Student: The target is the DUF2147 domain-containing protein from Seonamhaeicola sp. S2-3: MISSPTIDQDIMGSWEGCDGRVITFTKEDDKVIGRYTKLGGLEKYKFTLNEVGYRLKEQSVGNYIGTVKWQNLSGKETWKKVIVSIENNIYADNQSDACSKEMKRVEL

The starting nanobody is: QVQLQESGGGLVQAGGSLRLSCAASGSILDDDVVGWYRQAPGKQREFVAISLQSMSNYAGSVKGRFTISRDNAKNTVYLQMNSLEPEDTAVYYCNVWPDSGEYWGQGTQVTVSA

Computed backbone of the complex, before any changes:
Amino acid sequence: MISSPTIDQDIMGSWEGCDGRVITFTKEDDKVIGRYTKLGGLEKYKFTLNEVGYRLKEQSVGNYIGTVKWQNLSGKETWKKVIVSIENNIYADNQSDACSKEMKRVEL
Amino acid sequence: QVQLQESGGGLVQAGGSLRLSCAASGSILDDDVVGWYRQAPGKQREFVAISLQSMSNYAGSVKGRFTISRDNAKNTVYLQMNSLEPEDTAVYYCNVWPDSGEYWGQGTQVTVSA
Repeated sequence: MISSPTIDQDIMGSWEGCDGRVITFTKEDDKVIGRYTKLGGLEKYKFTLNEVGYRLKEQSVGNYIGTVKWQNLSGKETWKKVIVSIENNIYADNQSDACSKEMKRVEL
Repeated sequence: QVQLQESGGGLVQAGGSLRLSCAASGSILDDDVVGWYRQAPGKQREFVAISLQSMSNYAGSVKGRFTISRDNAKNTVYLQMNSLEPEDTAVYYCNVWPDSGEYWGQGTQVTVSA
């Protein structure tokens, strides 16, 4: 199949941000779901383990679009549009906060 | 509601270039997702390019040949298409996704002859 993603462009798995947070992506039905499997600095903003923070859809190999959760210090959530690229085992997006905008693949 | 109007399509020989424009009737903000998609006869609409803020993503088949850009002061999205191939023949649609919802243009035909 010519449309199969390469591993270094596949979002599935776990990714570490700059404050020790880890987001783990899995495919749930037709969607790519990201959950916080380590909170790092997100705990200050009332995030809890394994809650959904990303809802994405694959556009093409290594390219995703969807929404990402933001929360204020009181835990009030909003969801913002996001585009994501995965290339050379680097996760990059342009809407998450600073510690999630670029992440590296990790093993849990 | 935002209205989108594409222009710049047409007939071009393989190896040629075209620049598509998409004028929006309202403001395009830095936090708005903008994109280009295309649909060839008998095929489903496919992703071409998308941009949010300073980041741009491209389908593998067009990467290195096409460039999406925007001028938010002019409420306009562009697609520069270089090194065109017959396989690029399609109706090209502009797409903008502000907080109020997703909006699509009417499409502009691009035909690349051998």

Where do they meet?

Tutor: Mainly on target strands spanning Gln59 to Thr67 and Trp79 to Glu87, plus the loop around Asn94. Numbering is sequential along each chain, not by an antibody scheme. All structures and outcomes here are computed predictions, untested by experiment. Mutations are always in the binder, and the partners they touch belong to the target.

Student: Val33 in CDR1 rests against target Lys81. What does Val33Ile do?

Tutor: Predicted binding is essentially unchanged, so the baseline stays. The longer side chain also reaches Ile83, apparently too little to matter alone.

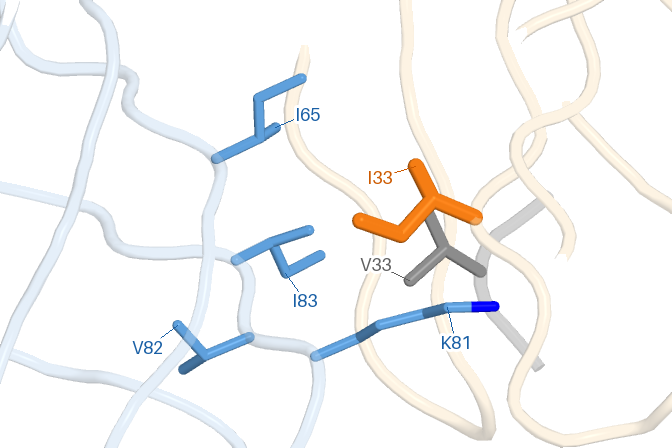
Val33Ile near target Lys81 and Ile83, with the old side chain gray, the new one orange and target residues blue. Here and below, any dashes link polar atoms that lie close in one sampled model; a bond that most other predictions lack is treated as absent in the text.

Student: Leu52 in CDR2 touches target Lys81, Val82, Ile83 and Asn94, with a backbone hydrogen bond to Asn94. What about Leu52Phe?

Tutor: The predicted effect is neutral. Phenylalanine keeps the same partners and bond, suggesting either large hydrophobic side chain fits.

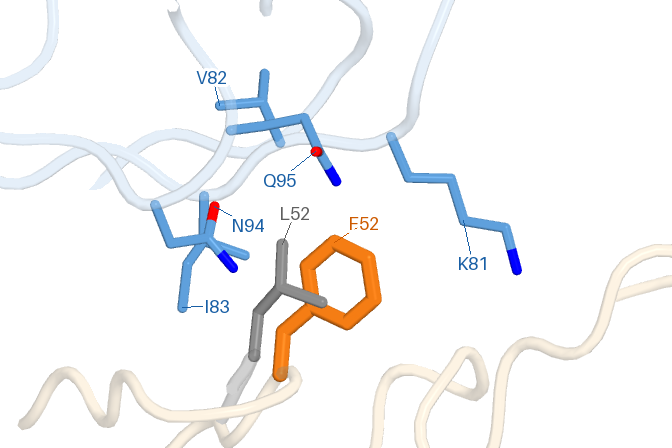
Leu52Phe beside target Val82, Ile83 and Asn94.

Student: And Asp32Ser, Val33Ile and Pro98Ala together? Asp32 has no steady partner, Val33 touches target Lys81, and Pro98 in CDR3 only grazes it.

Tutor: This variant is predicted to bind better and becomes the baseline. Ile33 meets Ile65, Lys81 and Ile83, while Ser32 and Ala98 add no contacts. Since Val33Ile alone was neutral, the gain probably involves the other mutations, perhaps through loop shape.

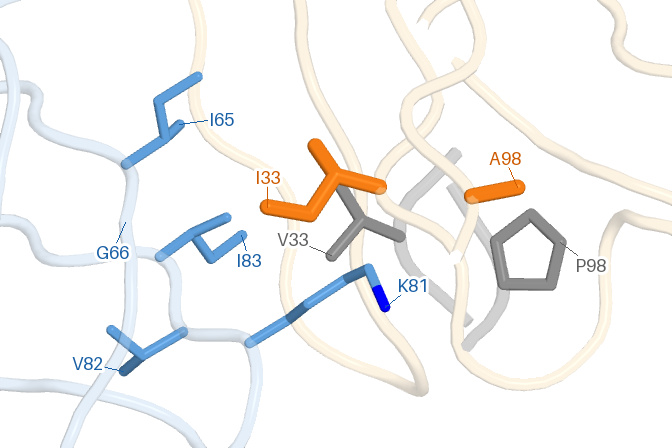
Val33Ile and Pro98Ala near target Ile65, Lys81 and Ile83.

Student: What about Leu52Pro with Tyr58Leu? Leu52 lies against the target's Ile83 strand and Asn94, while Tyr58 just brushes Asn63.

Tutor: The pair is predicted to bind far worse, and no reliable bound arrangement emerges. Proline may distort the CDR2 backbone, but the mutations cannot be separated.

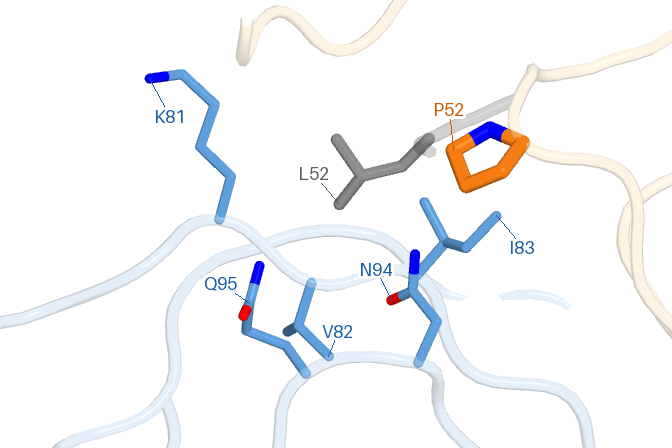
Leu52Pro, laid onto the earlier design's pose, near target Ile83 and Asn94.

Student: Ile33 sits against target Ile65, Lys81 and Ile83, and Ser51 in CDR2 hardly reaches Ile83. How do Ile33Phe and Ser51Phe fare?

Tutor: They are predicted to weaken binding. Phe33 adds Val82 and Phe51 stays peripheral, but binder Leu52 loses its packing with Asn94. The rings may crowd their neighbours.

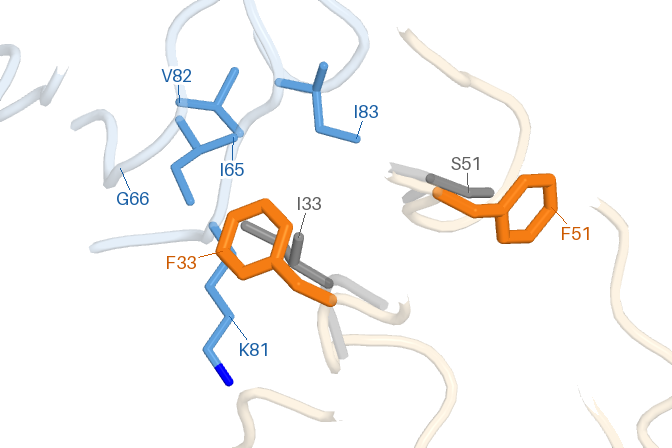
Ile33Phe and Ser51Phe near target Ile65, Val82 and Ile83.

Student: And Leu52Glu with Tyr58Gln, replacing the leucine on target Lys81 to Ile83 and the tyrosine skimming Asn63?

Tutor: That is expected to be a much weaker binder. Glu52 hydrogen-bonds to Asn94 and keeps Ile83 but loses Lys81 and Val82; Gln58 stays marginal. A charge probably suits this hydrophobic patch poorly, though it isn't tested alone.

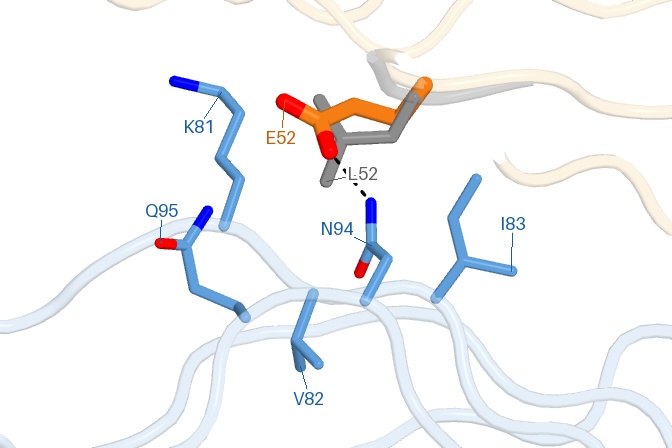
Leu52Glu beside target Ile83 and Asn94.

Student: Leu29 in CDR1 has no lasting contact, and Ser51 only grazes target Ile83. What do Leu29Ser and Ser51Ile do?

Tutor: The predicted effect is positive, and both join the baseline. Neither gains a partner, although binder Gln53 now hydrogen-bonds to Gln95 and binder Asn57 loses a bond to Asn63. The contacts don't clearly explain the gain.

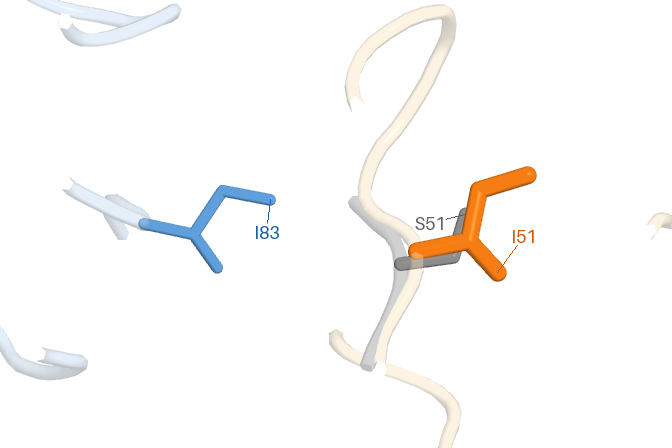
Ser51Ile near target Ile83.

Student: Gln53 now bonds to target Gln95, and Trp97 in CDR3 covers Ile65, Gly66 and Lys81. What about Gln53Glu with Trp97Glu?

Tutor: Together they are predicted to weaken binding greatly. Glu53 loses the bond, and Glu97 makes only glancing contacts, even with target lysines nearby. Removing the broad ring is a plausible cause, but both mutations may contribute.

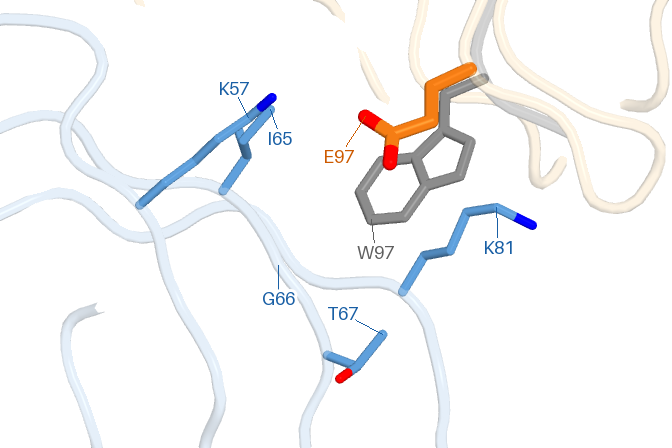
Trp97Glu near target Lys57, Ile65 and Lys81.

Student: Asn57 in CDR2 touches target Asn63 and hydrogen-bonds to the Val84 backbone. What does Asn57Trp do?

Tutor: It is predicted to bind far worse. Tryptophan reaches Ile83 and Asn94 and bonds to Ser85, but the original contacts go, as does binder Leu52's backbone bond to Asn94. The ring seems too bulky, displacing its neighbours.

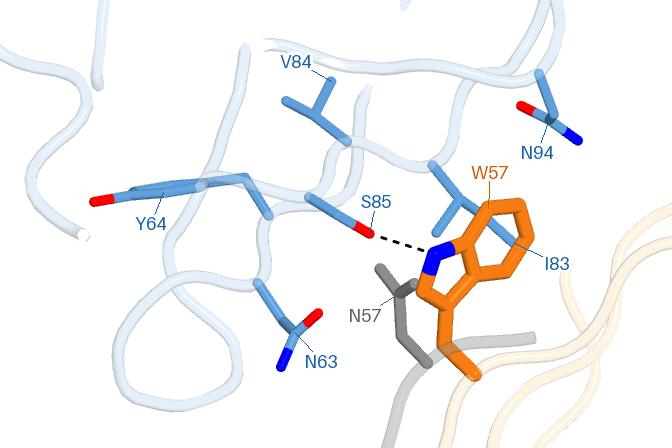
Asn57Trp near target Ile83, Ser85 and Asn94.

Student: And Asn57Leu, replacing that same asparagine by target Asn63 and Val84?

Tutor: It is predicted to strengthen binding and is carried forward. Leucine gives up the hydrogen bond but nestles against Asn63, Ile83, Val84 and Ser85. A medium-sized hydrophobic side chain likely fills this space without disturbing other contacts.

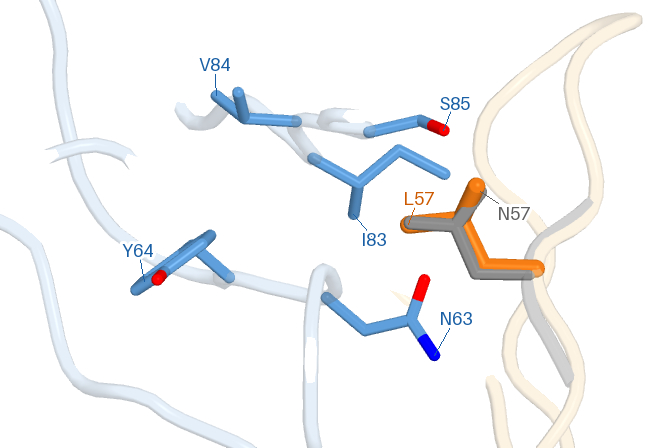
Asn57Leu beside target Asn63, Ile83, Val84 and Ser85.

Student: What about Ile50Leu, Ile51Phe and Leu57Gly? Ile50 leans on target Ile83, Ile51 skims it, and Leu57 spans Asn63 to Ser85's strand.

Tutor: The predicted effect is negative. Leu50 shifts to Gln59 and Ile65, Phe51 stays marginal, and Gly57 hardly touches anything. Lost packing around Ile83 may be responsible.

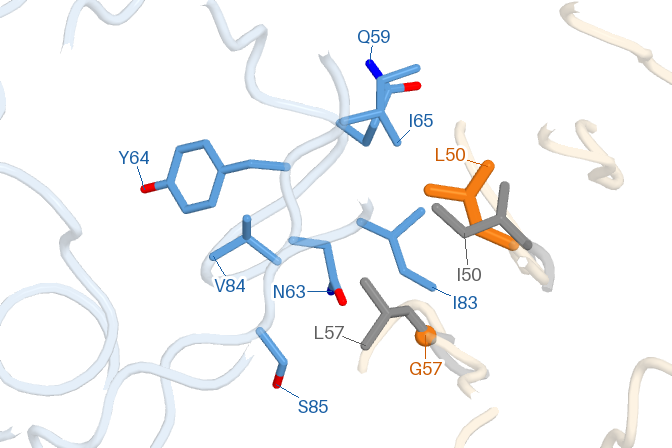
Leu57Gly and Ile50Leu near target Gln59, Ile65 and Ile83.

Student: Asp31 in CDR1 grazes target Lys81 and Gln95, Ile50 touches Ile83, and Tyr58's backbone bonds to Asn63. How do Asp31Asn, Ile50Tyr and Tyr58Pro fare?

Tutor: This variant is expected to be a far weaker binder. Asn31 and Tyr50 gain hydrogen bonds to the Lys81 and Tyr64 backbones, but Pro58 loses the Asn63 bond, and binder Met55 leaves Ile83 and Asp93. Proline or the bulkier tyrosine may shift CDR2.

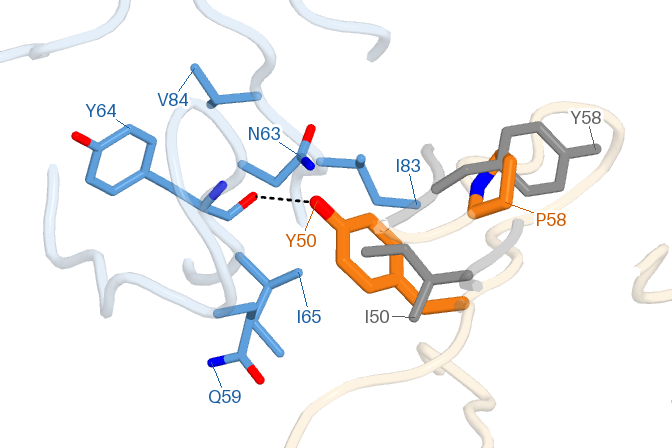
Ile50Tyr and Tyr58Pro near target Asn63, Tyr64 and Ile83.

Student: And Met55Thr with Leu57Thr? Met55 in CDR2 lies on target Ile83, Asp93 and Asn94, and Leu57 on Asn63 and Ile83 to Ser85.

Tutor: They are predicted to bind worse. Thr55 retains only Asn94 and Thr57 only Ile83. Threonine is probably too short and polar to cover this surface.

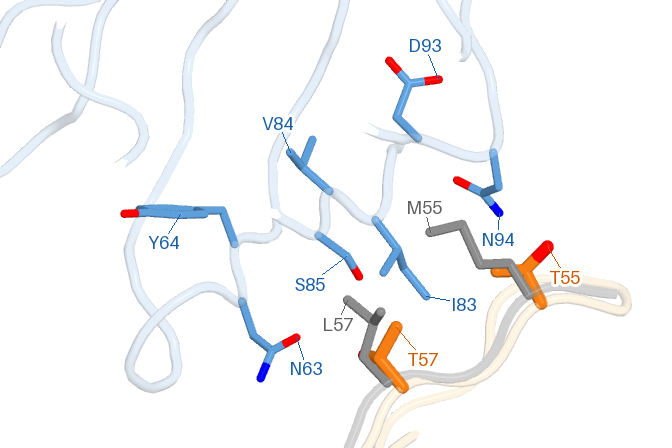
Leu57Thr and Met55Thr near target Ile83 and Asn94.

Student: Asp99 in CDR3 forms a salt bridge with target Lys81. What does Asp99Trp do?

Tutor: It is expected to be a stronger binder and becomes the baseline. The ring lies against Trp79, Lys80 and Lys81. Lysines have long nonpolar stems, and covering them and Trp79 plausibly outweighs an exposed salt bridge.

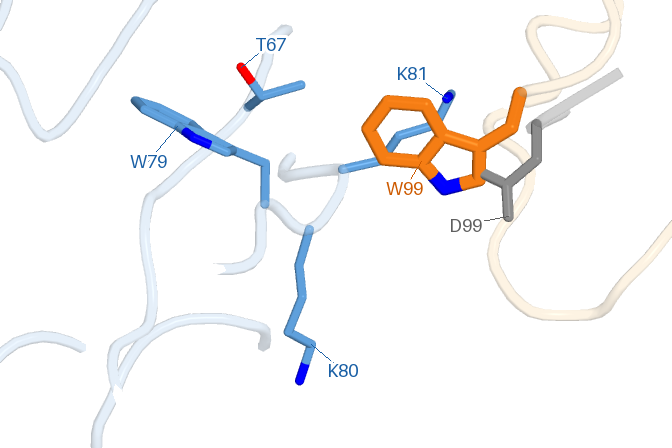
Asp99Trp beside target Trp79, Lys80 and Lys81.

Student: What about Leu52Ala, Leu57Phe and Ala59Pro? Leu52 touches target Val82, Ile83 and Gln95 and bonds to Asn94; Leu57 meets Asn63 and Ile83 to Ser85; Ala59 brushes Ser60 and Asn63.

Tutor: The predicted effect is strongly negative. Ala52 keeps only Ile83, Phe57 spreads to Gln59 and Tyr64, and Pro59 stays marginal. Binder Tyr37 and Gln53 lose their bonds to Gln59 and Gln95, suggesting the combination unsettles the interface.

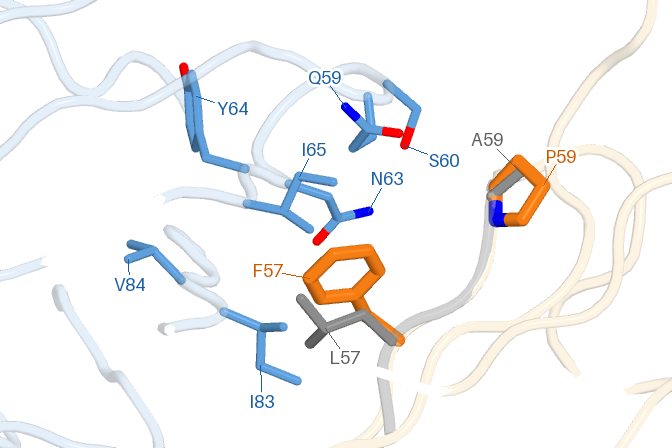
Leu57Phe and Ala59Pro near target Gln59, Asn63 and Tyr64.

Student: Tyr58 bonds to target Asn63 through its backbone. What does Tyr58Phe do?

Tutor: No real change in binding is predicted. The bond remains, so the hydroxyl appears dispensable.

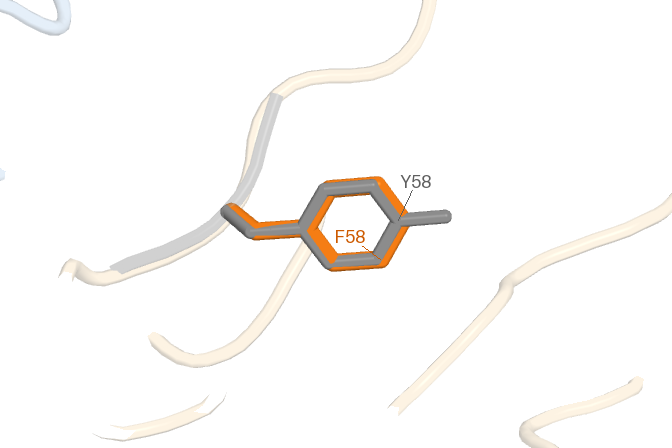
Close-up of Tyr58Phe, with no target residue near enough to draw.

Student: And Leu57Phe with Tyr58Leu, changing both the leucine against target Asn63 and Ile83 to Ser85 and the tyrosine bonded to Asn63?

Tutor: That is predicted to bind much worse. Phe57 keeps only Asn63, Leu58 loses its bond, and binder Lys63 loses its salt bridge with target Glu87. Crowding at 57 would echo the tryptophan result, but Leu58 may share the blame.

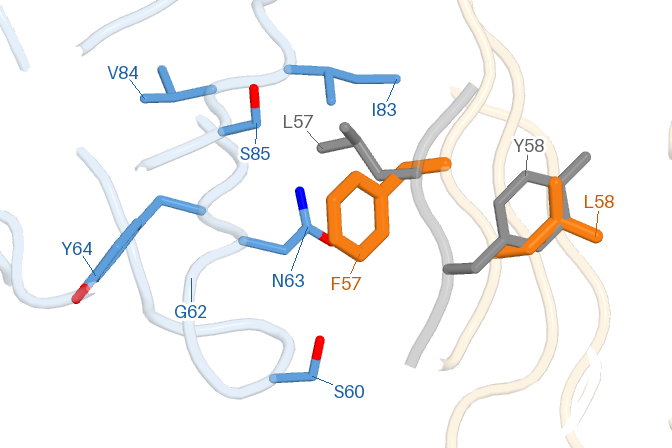
Leu57Phe and Tyr58Leu near target Asn63 and Ile83.

Student: Ile51 only skims target Ile83. What about Ile51Leu?

Tutor: Predicted binding stays about level, and the baseline stands. Leucine is equally peripheral, so the similar side chains seem interchangeable.

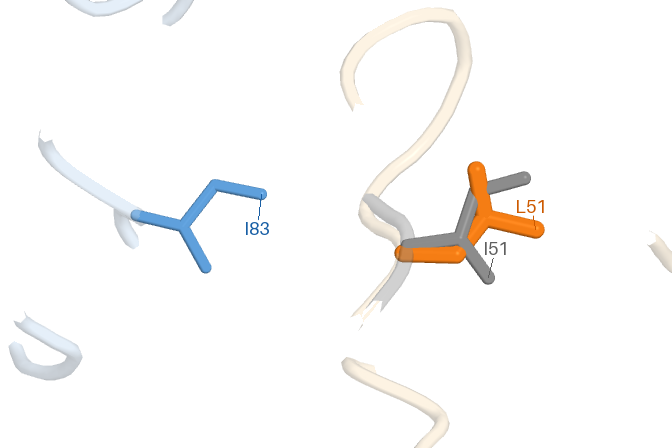
Ile51Leu near target Ile83.

Student: And Tyr58Glu, at the residue whose backbone bonds to target Asn63?

Tutor: The predicted effect is neutral, so tyrosine stays. The bond survives even with a charged side chain, suggesting the backbone does the work here.

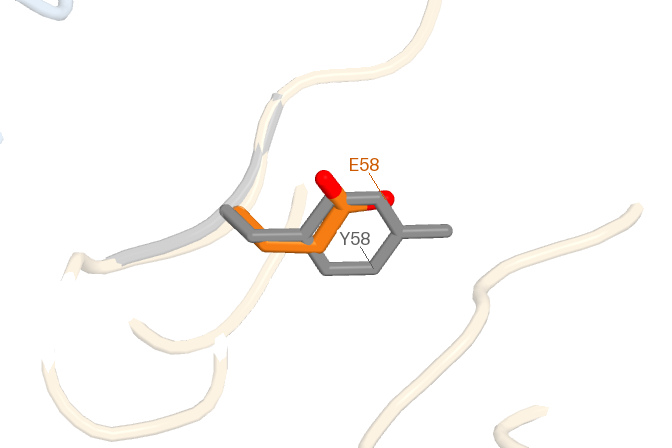
Close-up of Tyr58Glu, with no target residue near enough to draw.

Student: Which design is best overall?

Tutor: The one carrying Leu29Ser, Asp32Ser, Val33Ile, Ser51Ile, Asn57Leu, Pro98Ala and Asp99Trp. It is predicted to bind far better than the start, with a confidently modelled interface: QVQLQESGGGLVQAGGSLRLSCAASGSISDDSIVGWYRQAPGKQREFVAIILQSMSLYAGSVKGRFTISRDNAKNTVYLQMNSLEPEDTAVYYCNVWAWSGEYWGQGTQVTVSA

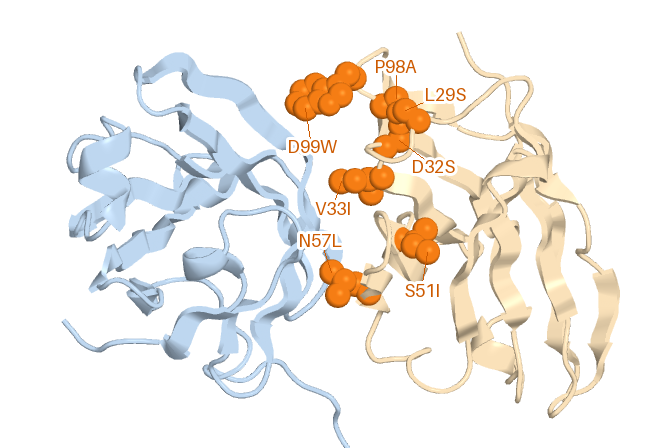
The final complex, target pale blue and binder pale orange, with side chains that differ from the start as orange spheres.

Student: So what does this target want from a binder?

Tutor: The predictions favor hydrophobic cover around target Ile83, supplied by binder Ile33, Ile50, Leu52, Met55 and Leu57. Position 52 accepts leucine or phenylalanine, while 57 does best with leucine among those tried. They also favor tryptophans at binder 97 and 99, over target Ile65 and Trp79 to Lys81. Binder Phe47 rests on target Gln59, Ser60 and Asn63.

Polar links complete the interface: binder Tyr37 to target Gln59, Gln53 to Gln95, Lys63 to Glu87, and the backbones of binder 52 and 58 to Asn94 and Asn63.

The predictions disfavor tryptophan at 57. Judging from combined mutations only, also avoid glutamate at 52 or 97, small residues at 52, 55 or 57, phenylalanine at 51 or 57, and prolines in CDR2. New hydrogen bonds don't appear to make up for disrupted packing.